The binding site on the colicin M immunity protein posed a mixed chemical problem. Its strands placed leucine, methionine and tyrosine side chains among polar and acidic groups, while nearby helices carried both positive and negative charges. A binder had to cover the greasy surface without stranding polar groups away from water or a partner.

The target sequence was: MLLFFSGSEDKGPACYQVSDEQARTFVKNDYLQRMKRWDNDVQLLGTEIPKITWEKIERSLTDVEDEKTLLVPFKAEGPEGKRMYYGMYHCEEGYVEYAND

The starting binder, a 121-residue nanobody, was: QWQLVESGGGLVQAGGSLRLSCTASGFTLSDFMVGWYRQTAGNEREWVAFITTGGKTFYADSVEGRFTISRDNAKNTVYLQMNSLKPEDTAVYYCAAYLLDSGGGTSPSYWGQGTPVTVSS

Predicted starting complex, target first:
Amino acid sequence: MLLFFSGSEDKGPACYQVSDEQARTFVKNDYLQRMKRWDNDVQLLGTEIPKITWEKIERSLTDVEDEKTLLVPFKAEGPEGKRMYYGMYHCEEGYVEYAND
Amino acid sequence: QWQLVESGGGLVQAGGSLRLSCTASGFTLSDFMVGWYRQTAGNEREWVAFITTGGKTFYADSVEGRFTISRDNAKNTVYLQMNSLKPEDTAVYYCAAYLLDSGGGTSPSYWGQGTPVTVSS
């Protein structure tokens, strides 16, 4: 059995280097790819390509360089329903975690 | 049975404070992100705050600077400290626990039953 080691650290940008538009693009691309595997979400919305409406991204005003995660809220709407999502974008690590209500 | 139980709600005057608790039984809350939501009759549930497993916090604009979410993993509990309460904060408050690595989607694994908060003017 082969052990695989990451030999170099490929980090994405720091959160203060990411514009709101860039964060939303990252989250949208990640969400649309991953939500296809969330059978309950697809059934709720009635589509694998819902319409996305963005909410405000909150950012630290005082500890800008310490901010490692952006909260990117959005609504997804399809022909059968809508759902509010909270995308937690880990900027340097390059992944998103999702919660919904 | 696995459950979340909210407590600490009640009647308070505007400008007052309450601390809500969300305690898990039957599972280890430290493995979960926890959110607080609130709801008034006839309205959609409104997000209030999140705390991640690593302790990062997020707040809705309407509560930023007045509410503080925290966790005490030894007590299997998440708190919502609500200061400078306004009549607009009157709602039933719910906590929800999210398992980050579940294969089942993004919905909460557990919801609490809710604790009512009334802020009188």
């Amino acid at each position: 059995m082969l052990l695989f080691f990451s030999g170099s650290e490929d980090k994405g940008p720091a959160c203060y280097q990411v514009s709101d538009e860039q964060a939303r693009t990252f989250v949208k691309n990640d969400y649309l790819q991953r939500m296809k595997r969330w059978d309950n979400d697809v059934q709720l919305l009635g589509t694998e390509i819902p319409k996305i409406t963005w909410e405000k991204i909150e950012r630290s005003l005082t500890d800008v360089e310490d901010e490692k995660t952006l909260l990117v809220p959005f609504k997804a709407e399809g022909p059968e329903g809508k759902r509010m999502y909270y995308g937690m974008y880990h900027c340097e690590e390059g992944y998103v975690e999702y919660a919904n209500d | 049975q696995w459950q979340l139980v909210e407590s600490g709600g009640g009647l308070v005057q505007a400008g007052g404070s309450l601390r809500l608790s969300c305690t898990a039984s039957g599972f280890t809350l430290s493995d979960f992100m926890v959110g607080w939501y609130r709801q008034t009759a006839g309205n959609e549930r409104e997000w209030v705050a999140f705390i991640t497993t690593g302790g990062k916090t997020f707040y809705a604009d309407s509560v930023e600077g007045r509410f503080t979410i925290s966790r005490d993993n030894a007590k299997n509990t998440v708190y919502l400290q609500m200061n400078s309460l306004k009549p607009e904060d009157t709602a039933v408050y719910y906590c929800a626990a999210y398992l980050l690595d579940s294969g089942g989607g993004t919905s909460p694994s557990y919801w609490g039953q809710g604790t009512p908060v009334t802020v009188s003017s």

All structures and binding changes here came from computation on predicted interfaces, not from measurement. Residues are numbered sequentially along each chain, not by an antibody scheme.

Initially, binder Trp47, Phe50 and Phe58 gathered around target Leu71, binder Met33 lay against target Met88, and CDR3 met the target's C-terminal stretch. Each step was compared with the parent sequence, the best design up to that point.

## Step 1: Position 106

Edited by p.Thr106Lys, the binder was predicted to bind about as strongly as before. In CDR3, Thr106 had rested against target Trp38 and Tyr98 and hydrogen-bonded to Asp41 and Asn100. Lysine only grazed target Tyr98 and Asn100, so those bonds apparently added little net stability. The parent sequence was kept.

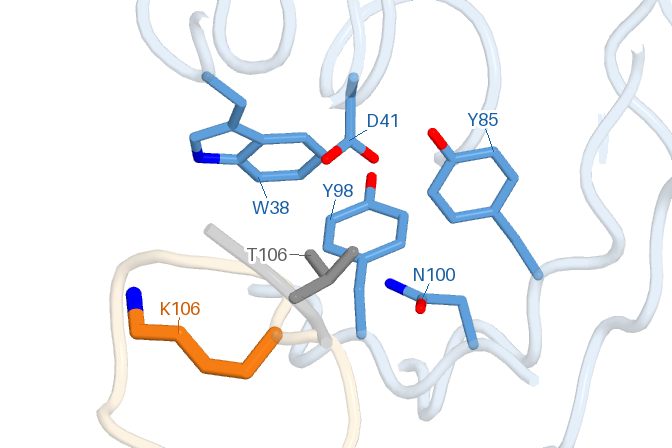
The p.Thr106Lys site, with the old side chain gray, the new one orange, and target Trp38, Asp41, Tyr98 and Asn100 among the residues in blue. The close-ups each come from a single predicted structure, whose polar contacts are dashed; the description keeps to bonds found in a majority of the models.

## Step 2: Position 58

After p.Phe58Leu, the binder likely bound far more loosely. The CDR2 phenylalanine had covered target Thr69 and Leu71, whereas the variant could not be placed reliably. Leucine is also hydrophobic, so the ring's size or flat shape may have mattered. The mutation was dropped.

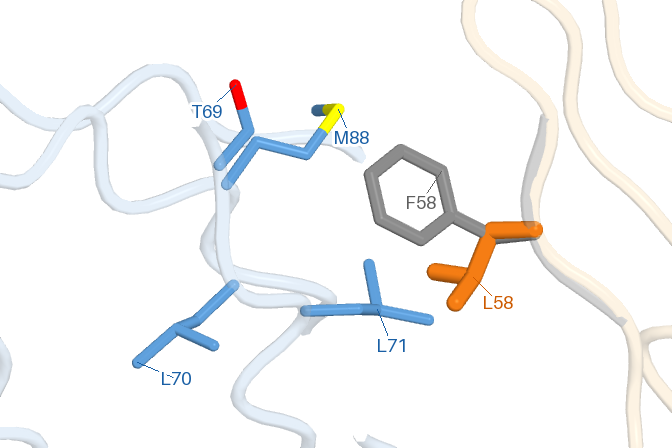
The p.Phe58Leu variant laid onto the parent's pose, beside target Thr69, Leu70, Leu71 and Met88.

## Step 3: Positions 58 and 107

Due to p.Phe58Leu and p.Ser107Gly, the predicted interaction was undermined. Besides the CDR2 ring, this pair removed a CDR3 serine that had hydrogen-bonded to target Arg83 and Asn100. No trustworthy pose emerged to explain why the penalty was milder than with leucine alone. Neither mutation was retained.

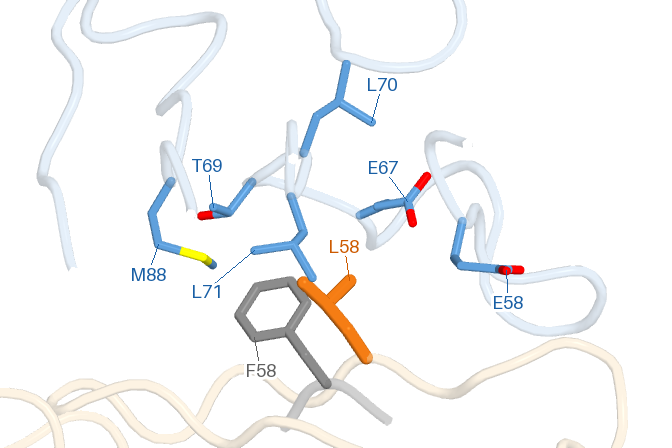
The p.Phe58Leu site with target Glu58, Glu67, Thr69, Leu70, Leu71 and Met88.

## Step 4: Positions 100 and 106

Binding after p.Leu100Gly and p.Thr106Val was reduced, according to the prediction. Binder Leu100 had leaned on target Glu97, which glycine scarcely reached. Valine, lacking threonine's hydroxyl, kept only a faint touch on target Asn100, although binder Gly104 gained a backbone hydrogen bond to target Trp38. Lost packing or a floppier CDR3 could have been responsible, and the pair was discarded.

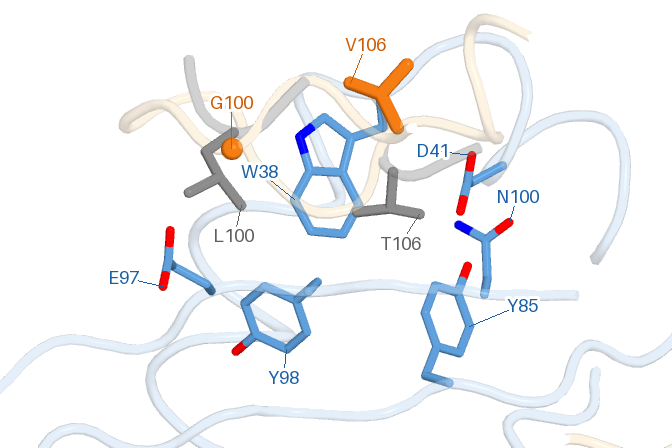
The p.Thr106Val and p.Leu100Gly sites with target Trp38, Asp41, Glu97, Tyr98 and Asn100.

## Step 5: Positions 50 and 58

In computed binding, the variant carrying p.Phe50Leu and p.Phe58Tyr was severely impaired. In CDR2, Phe50 had contacted target Leu71, Tyr86 and Ala99, while Phe58 had met Thr69 and Leu71. The variant gave no dependable pose. Losing one ring or adding a hydroxyl to the other might have disturbed this largely nonpolar patch, but the effects could not be separated. The parent sequence stood.

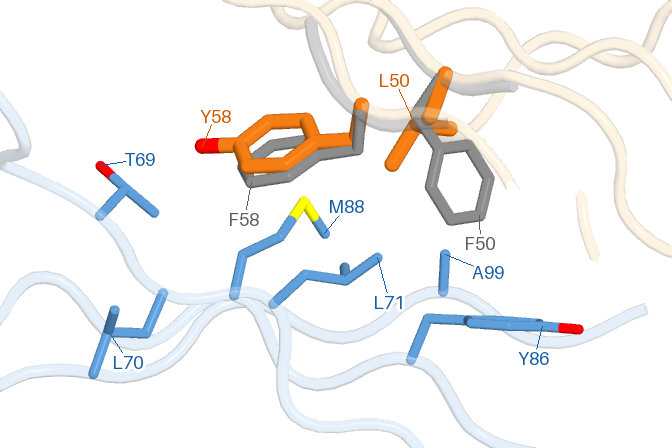
The p.Phe58Tyr and p.Phe50Leu variant laid onto the parent's pose, with target Thr69, Leu71, Tyr86, Met88 and Ala99.

## Step 6: Positions 98 and 100

With p.Tyr98Leu and p.Leu100Arg swapped in, the nanobody ended up a weaker predicted binder. In CDR3, Leu98 still touched target Ala99 but lost the tyrosine's packing and hydrogen bond with Asn100. Binder Arg100 lay against target Tyr98 and formed no salt bridge with Glu97, the leucine's former partner. Binder Tyr37 and Phe50 also lost their packing on target Asp101 and Ala99, respectively, suggesting a looser hold on the C-terminal stretch. Both mutations were set aside.

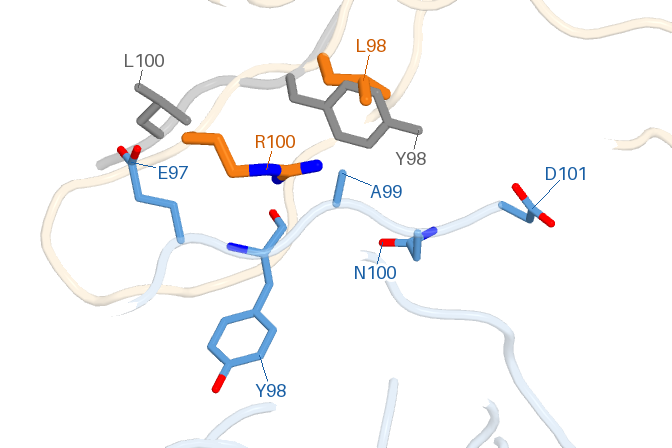
The p.Leu100Arg and p.Tyr98Leu sites along target Glu97 through Asp101.

## Step 7: Positions 33 and 107

Edited by p.Met33Leu and p.Ser107Tyr, the binder was expected to bind much more strongly. In CDR1, Leu33 kept methionine's contact with target Met88 and added Ala99. Binder Tyr107 exchanged serine's bonds to target Arg83 and Asn100 for packing and a hydrogen bond with Asn40. Meanwhile, binder Phe50 and Thr52 reached target Met88, and binder Phe58 reached target Leu70.

A snugger hydrophobic fit over the strands was a plausible cause, though neither mutation could be credited alone. Both entered the parent sequence.

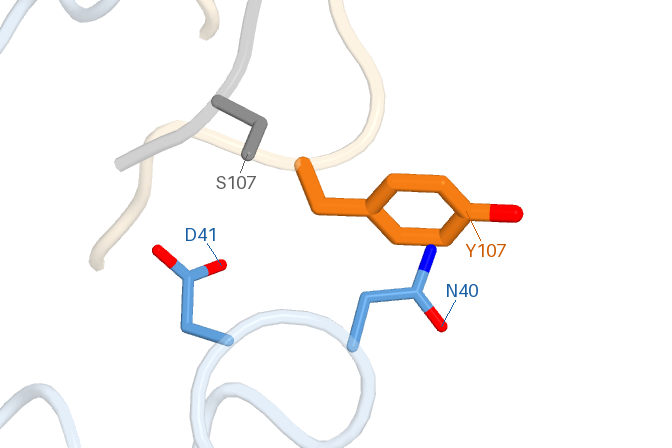
The p.Ser107Tyr site with target Asn40 and Asp41, the old binder laid onto the new pose.

## Step 8: Positions 101 and 104

After p.Asp101Trp and p.Gly104Met, the binder likely held the target much more loosely. Binder Asp101, in CDR3, had formed a salt bridge with target Arg34, and tryptophan offered only packing in its place. Binder position 104 traded a glancing contact with target Arg34 for one with Trp38. The lost charge pair was a reasonable suspect, although added bulk could also have hurt. Neither mutation was kept.

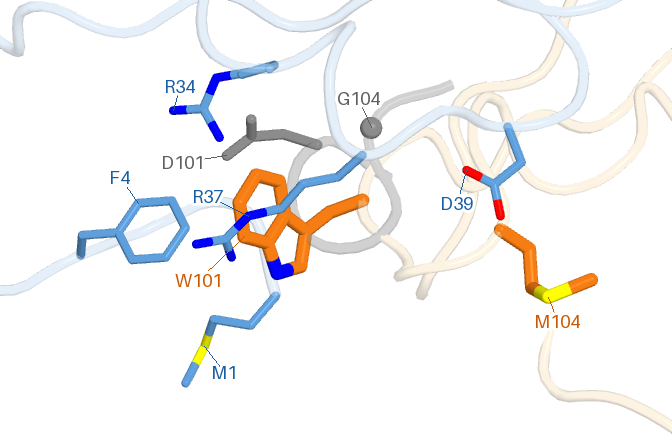
The p.Asp101Trp and p.Gly104Met sites with target Arg34, Arg37 and Asp39, the old binder laid onto the new pose.

## Step 9: Positions 58 and 98

Owing to p.Phe58Leu and p.Tyr98His, the modelled interaction was weakened. Binder Leu58 retained target Thr69, Leu71 and Met88 but missed Leu70. Binder His98 preserved the contact with target Ala99 and the hydrogen bond to the Asn100 backbone, yet no longer packed against Asn100. Other contacts came and went, with binder Leu33 leaving target Ala99. The smaller side chains seemed to cover the strands less fully, and the parent sequence remained.

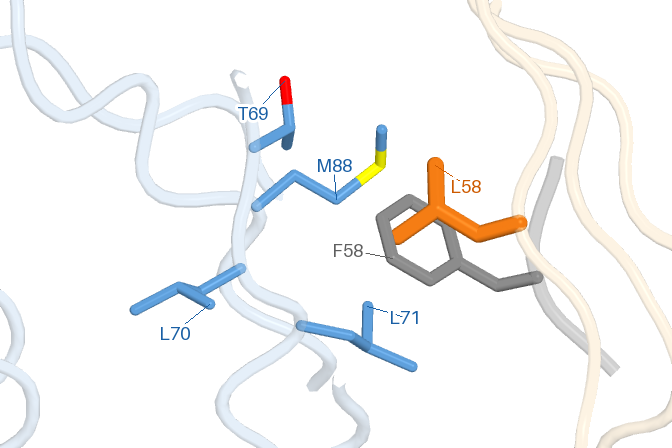
The p.Phe58Leu site facing target Thr69, Leu70, Leu71 and Met88.

## Step 10: Position 102

Binding after p.Ser102Arg was improved, at least as computed. Neither serine nor arginine made a lasting target contact from this CDR3 position, so direct contacts did not explain the gain. Binder Thr53 newly packed against target Glu97, and binder Asp101 against target Arg34, hinting at an indirect effect on how the loops sat. The mutation joined the parent sequence.

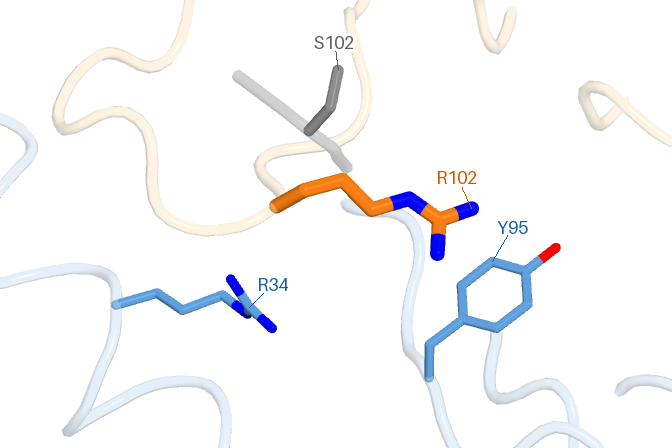
The p.Ser102Arg site with target Arg34 and Tyr95.

## Step 11: Position 58

As for predicted binding, the p.Phe58Ile variant was greatly impaired. Isoleucine touched target Thr69, Leu71 and Met88 but, like leucine, lost Leu70. Binder Leu33 also parted from target Glu97 and Tyr98, and binder Thr53 lost a backbone hydrogen bond to that glutamate. A branched side chain apparently could not seat the binder as the flat ring had, and it was rejected.

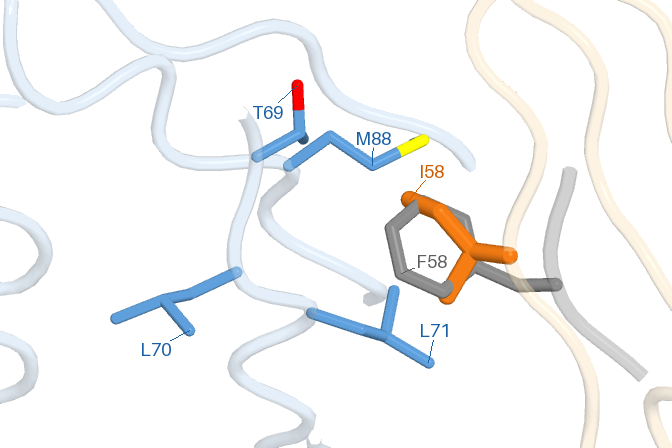
The p.Phe58Ile site with target Thr69, Leu70, Leu71 and Met88.

## Step 12: Positions 58 and 107

Swapping in p.Phe58Ile and p.Tyr107Leu left a binder expected to be weaker. Isoleucine again missed target Leu70. In the current parent's model, Tyr107 lay against target Trp38 and Tyr98, hydrogen-bonding to Asn100 and the backbone of Tyr98 and Ala99; leucine kept only the Trp38 contact. New salt bridges, from binder Arg45 to target Asp101 and binder Lys56 to target Glu93, may have softened the loss. The pair was not carried forward.

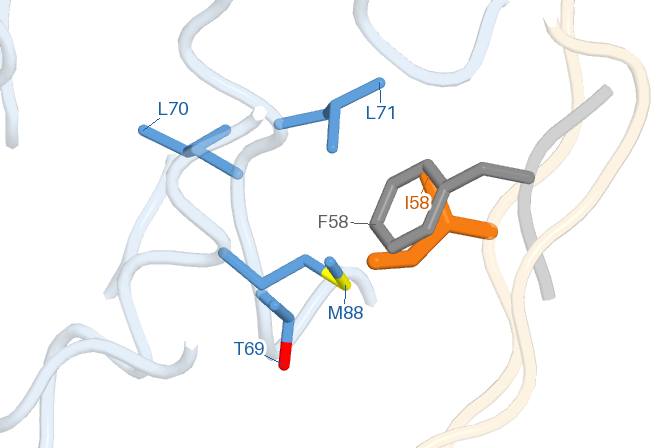
The p.Phe58Ile site of the double variant, with target Thr69, Leu70, Leu71 and Met88.

## Step 13: Position 107

Edited by p.Tyr107Leu alone, the binder was predicted to bind about as strongly as its parent. Leucine stayed against target Trp38 while giving up tyrosine's hydrogen bonds and its packing on target Tyr98. Nonpolar contact with the tryptophan may have sufficed, which pointed to isoleucine as the liability in the previous step. The parent sequence kept Tyr107.

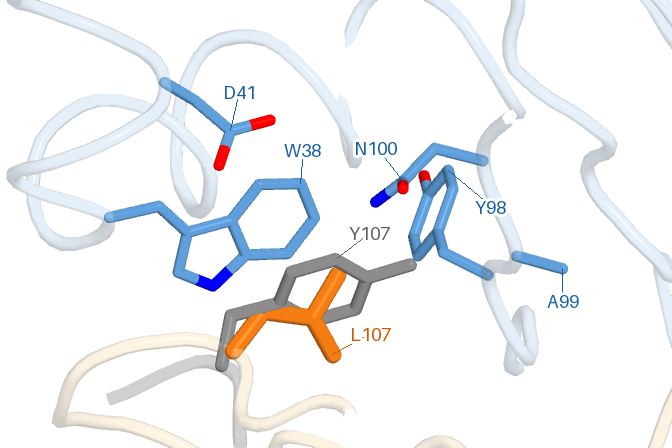
The p.Tyr107Leu site with target Trp38, Asp41, Tyr98, Ala99 and Asn100.

## Step 14: Position 58

After p.Phe58Asp, the binder likely bound far less tightly. The ring had spanned target Thr69, Leu70, Leu71 and Met88, and no convincing complex was found for the variant. A small carboxylate would presumably pay heavily to shed water against a patch with no opposite charge. The mutation was discarded.

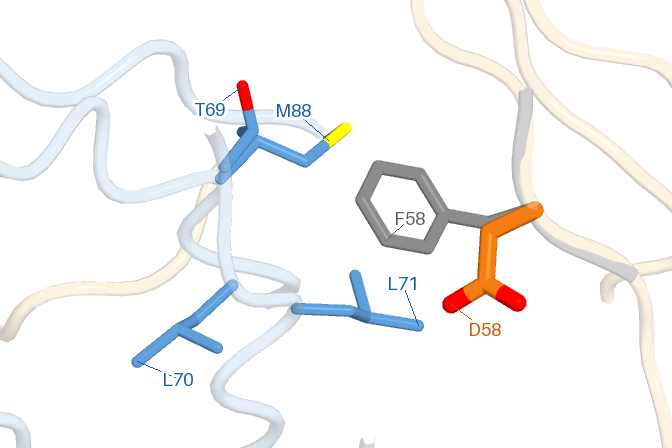
The p.Phe58Asp variant laid onto the parent's pose, with target Thr69, Leu70, Leu71 and Met88.

## Step 15: Position 98

Due to p.Tyr98Trp, the computed interaction was reinforced. Like tyrosine, tryptophan packed against target Ala99 and Asn100 and hydrogen-bonded to the latter. In the framework, Tyr37 gained a hydrogen bond to target Asp101 as binder Trp111 lost contact with it. The broader indole may have covered the strand better, consistent with the setbacks for pairs containing the smaller leucine or histidine here. Trp98 was adopted into the parent sequence.

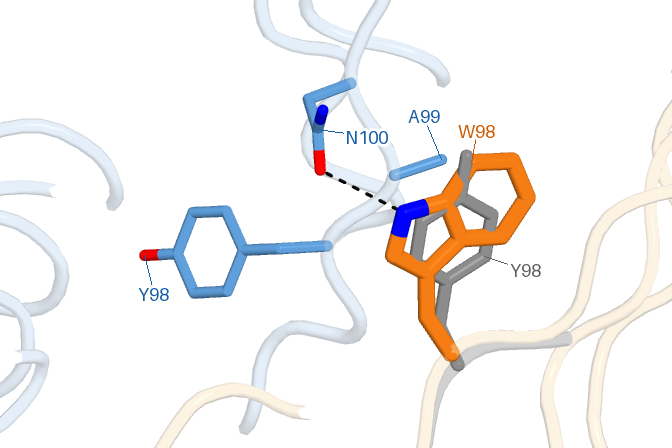
The binder's p.Tyr98Trp site with target Tyr98, Ala99 and Asn100.

## Step 16: Position 105

Binding after p.Gly105Met was essentially unchanged in the prediction. This CDR3 glycine had skimmed target Arg37, Trp38 and Asp39, and methionine merely brushed the first two. The added side chain seemed to find no pocket to fill, and glycine stayed.

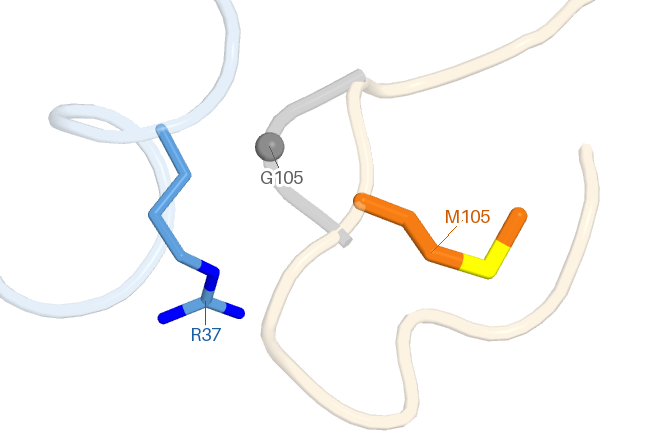
The p.Gly105Met site with target Arg37.

## Step 17: Position 52

In modelled binding, the p.Thr52Tyr variant was badly impaired. In CDR2, Thr52 had fitted against target Met88, His90 and Glu97. Tyrosine packed against the first two and hydrogen-bonded to His90 and Glu97, but the pose shifted and binder Leu33 lost target Glu97, Tyr98 and Ala99. The bulky ring probably displaced more useful contacts than it supplied, and it was not retained.

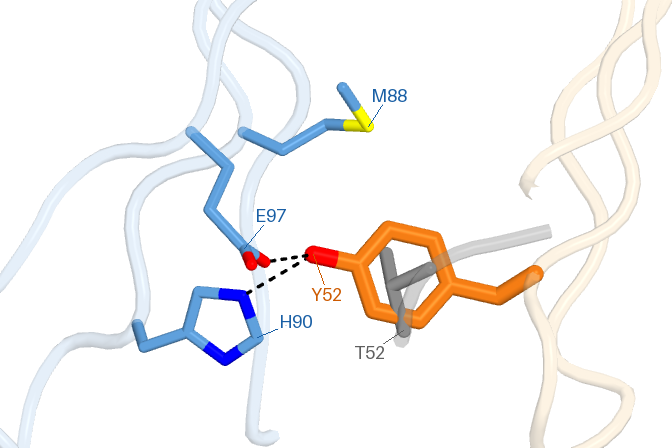
The p.Thr52Tyr site with target Met88, His90 and Glu97.

## The design and its lessons

The best design overall carried p.Met33Leu, p.Tyr98Trp, p.Ser102Arg and p.Ser107Tyr, and was predicted to bind far better than the starting nanobody.

Its sequence was: QWQLVESGGGLVQAGGSLRLSCTASGFTLSDFLVGWYRQTAGNEREWVAFITTGGKTFYADSVEGRFTISRDNAKNTVYLQMNSLKPEDTAVYYCAAWLLDRGGGTYPSYWGQGTPVTVSS

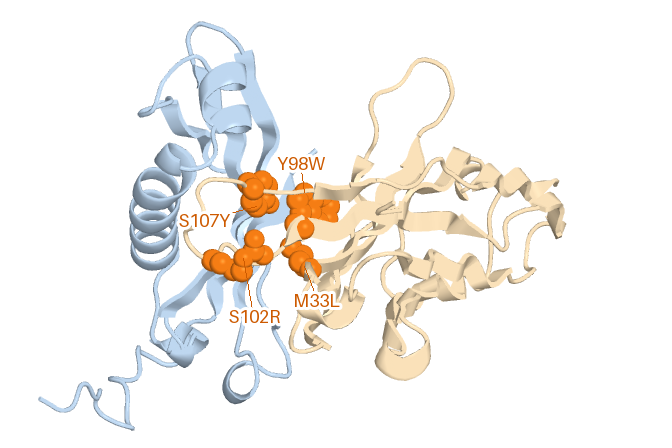
The whole final complex, with the target pale blue, the binder pale orange and the side chains that differ from the start as orange spheres.

The predictions favored a close hydrophobic cover over target Leu71, Tyr86, Met88 and Ala99, supplied by binder Leu33, Trp47, Phe50 and Phe58. The case for phenylalanine at 58 was the clearest, whereas Leu33 was tested only alongside Tyr107. Beside this patch, they preferred a large aromatic at binder position 98, against target Ala99 and Asn100, and compact threonine over tyrosine at 52.

Elsewhere in CDR3, they favored arginine at 102, apparently indirectly, and accepted tyrosine or leucine at 107 against target Trp38. Paired mutations suggested keeping binder Leu100 against target Glu97, and binder Asp101 opposite target Arg34 and Arg37. Longer side chains at binder positions 105 and 106 brought no predicted gain. Above all, the predictions argued against aliphatic or acidic replacements at 58, and against gaining hydrogen bonds at the expense of the central packing.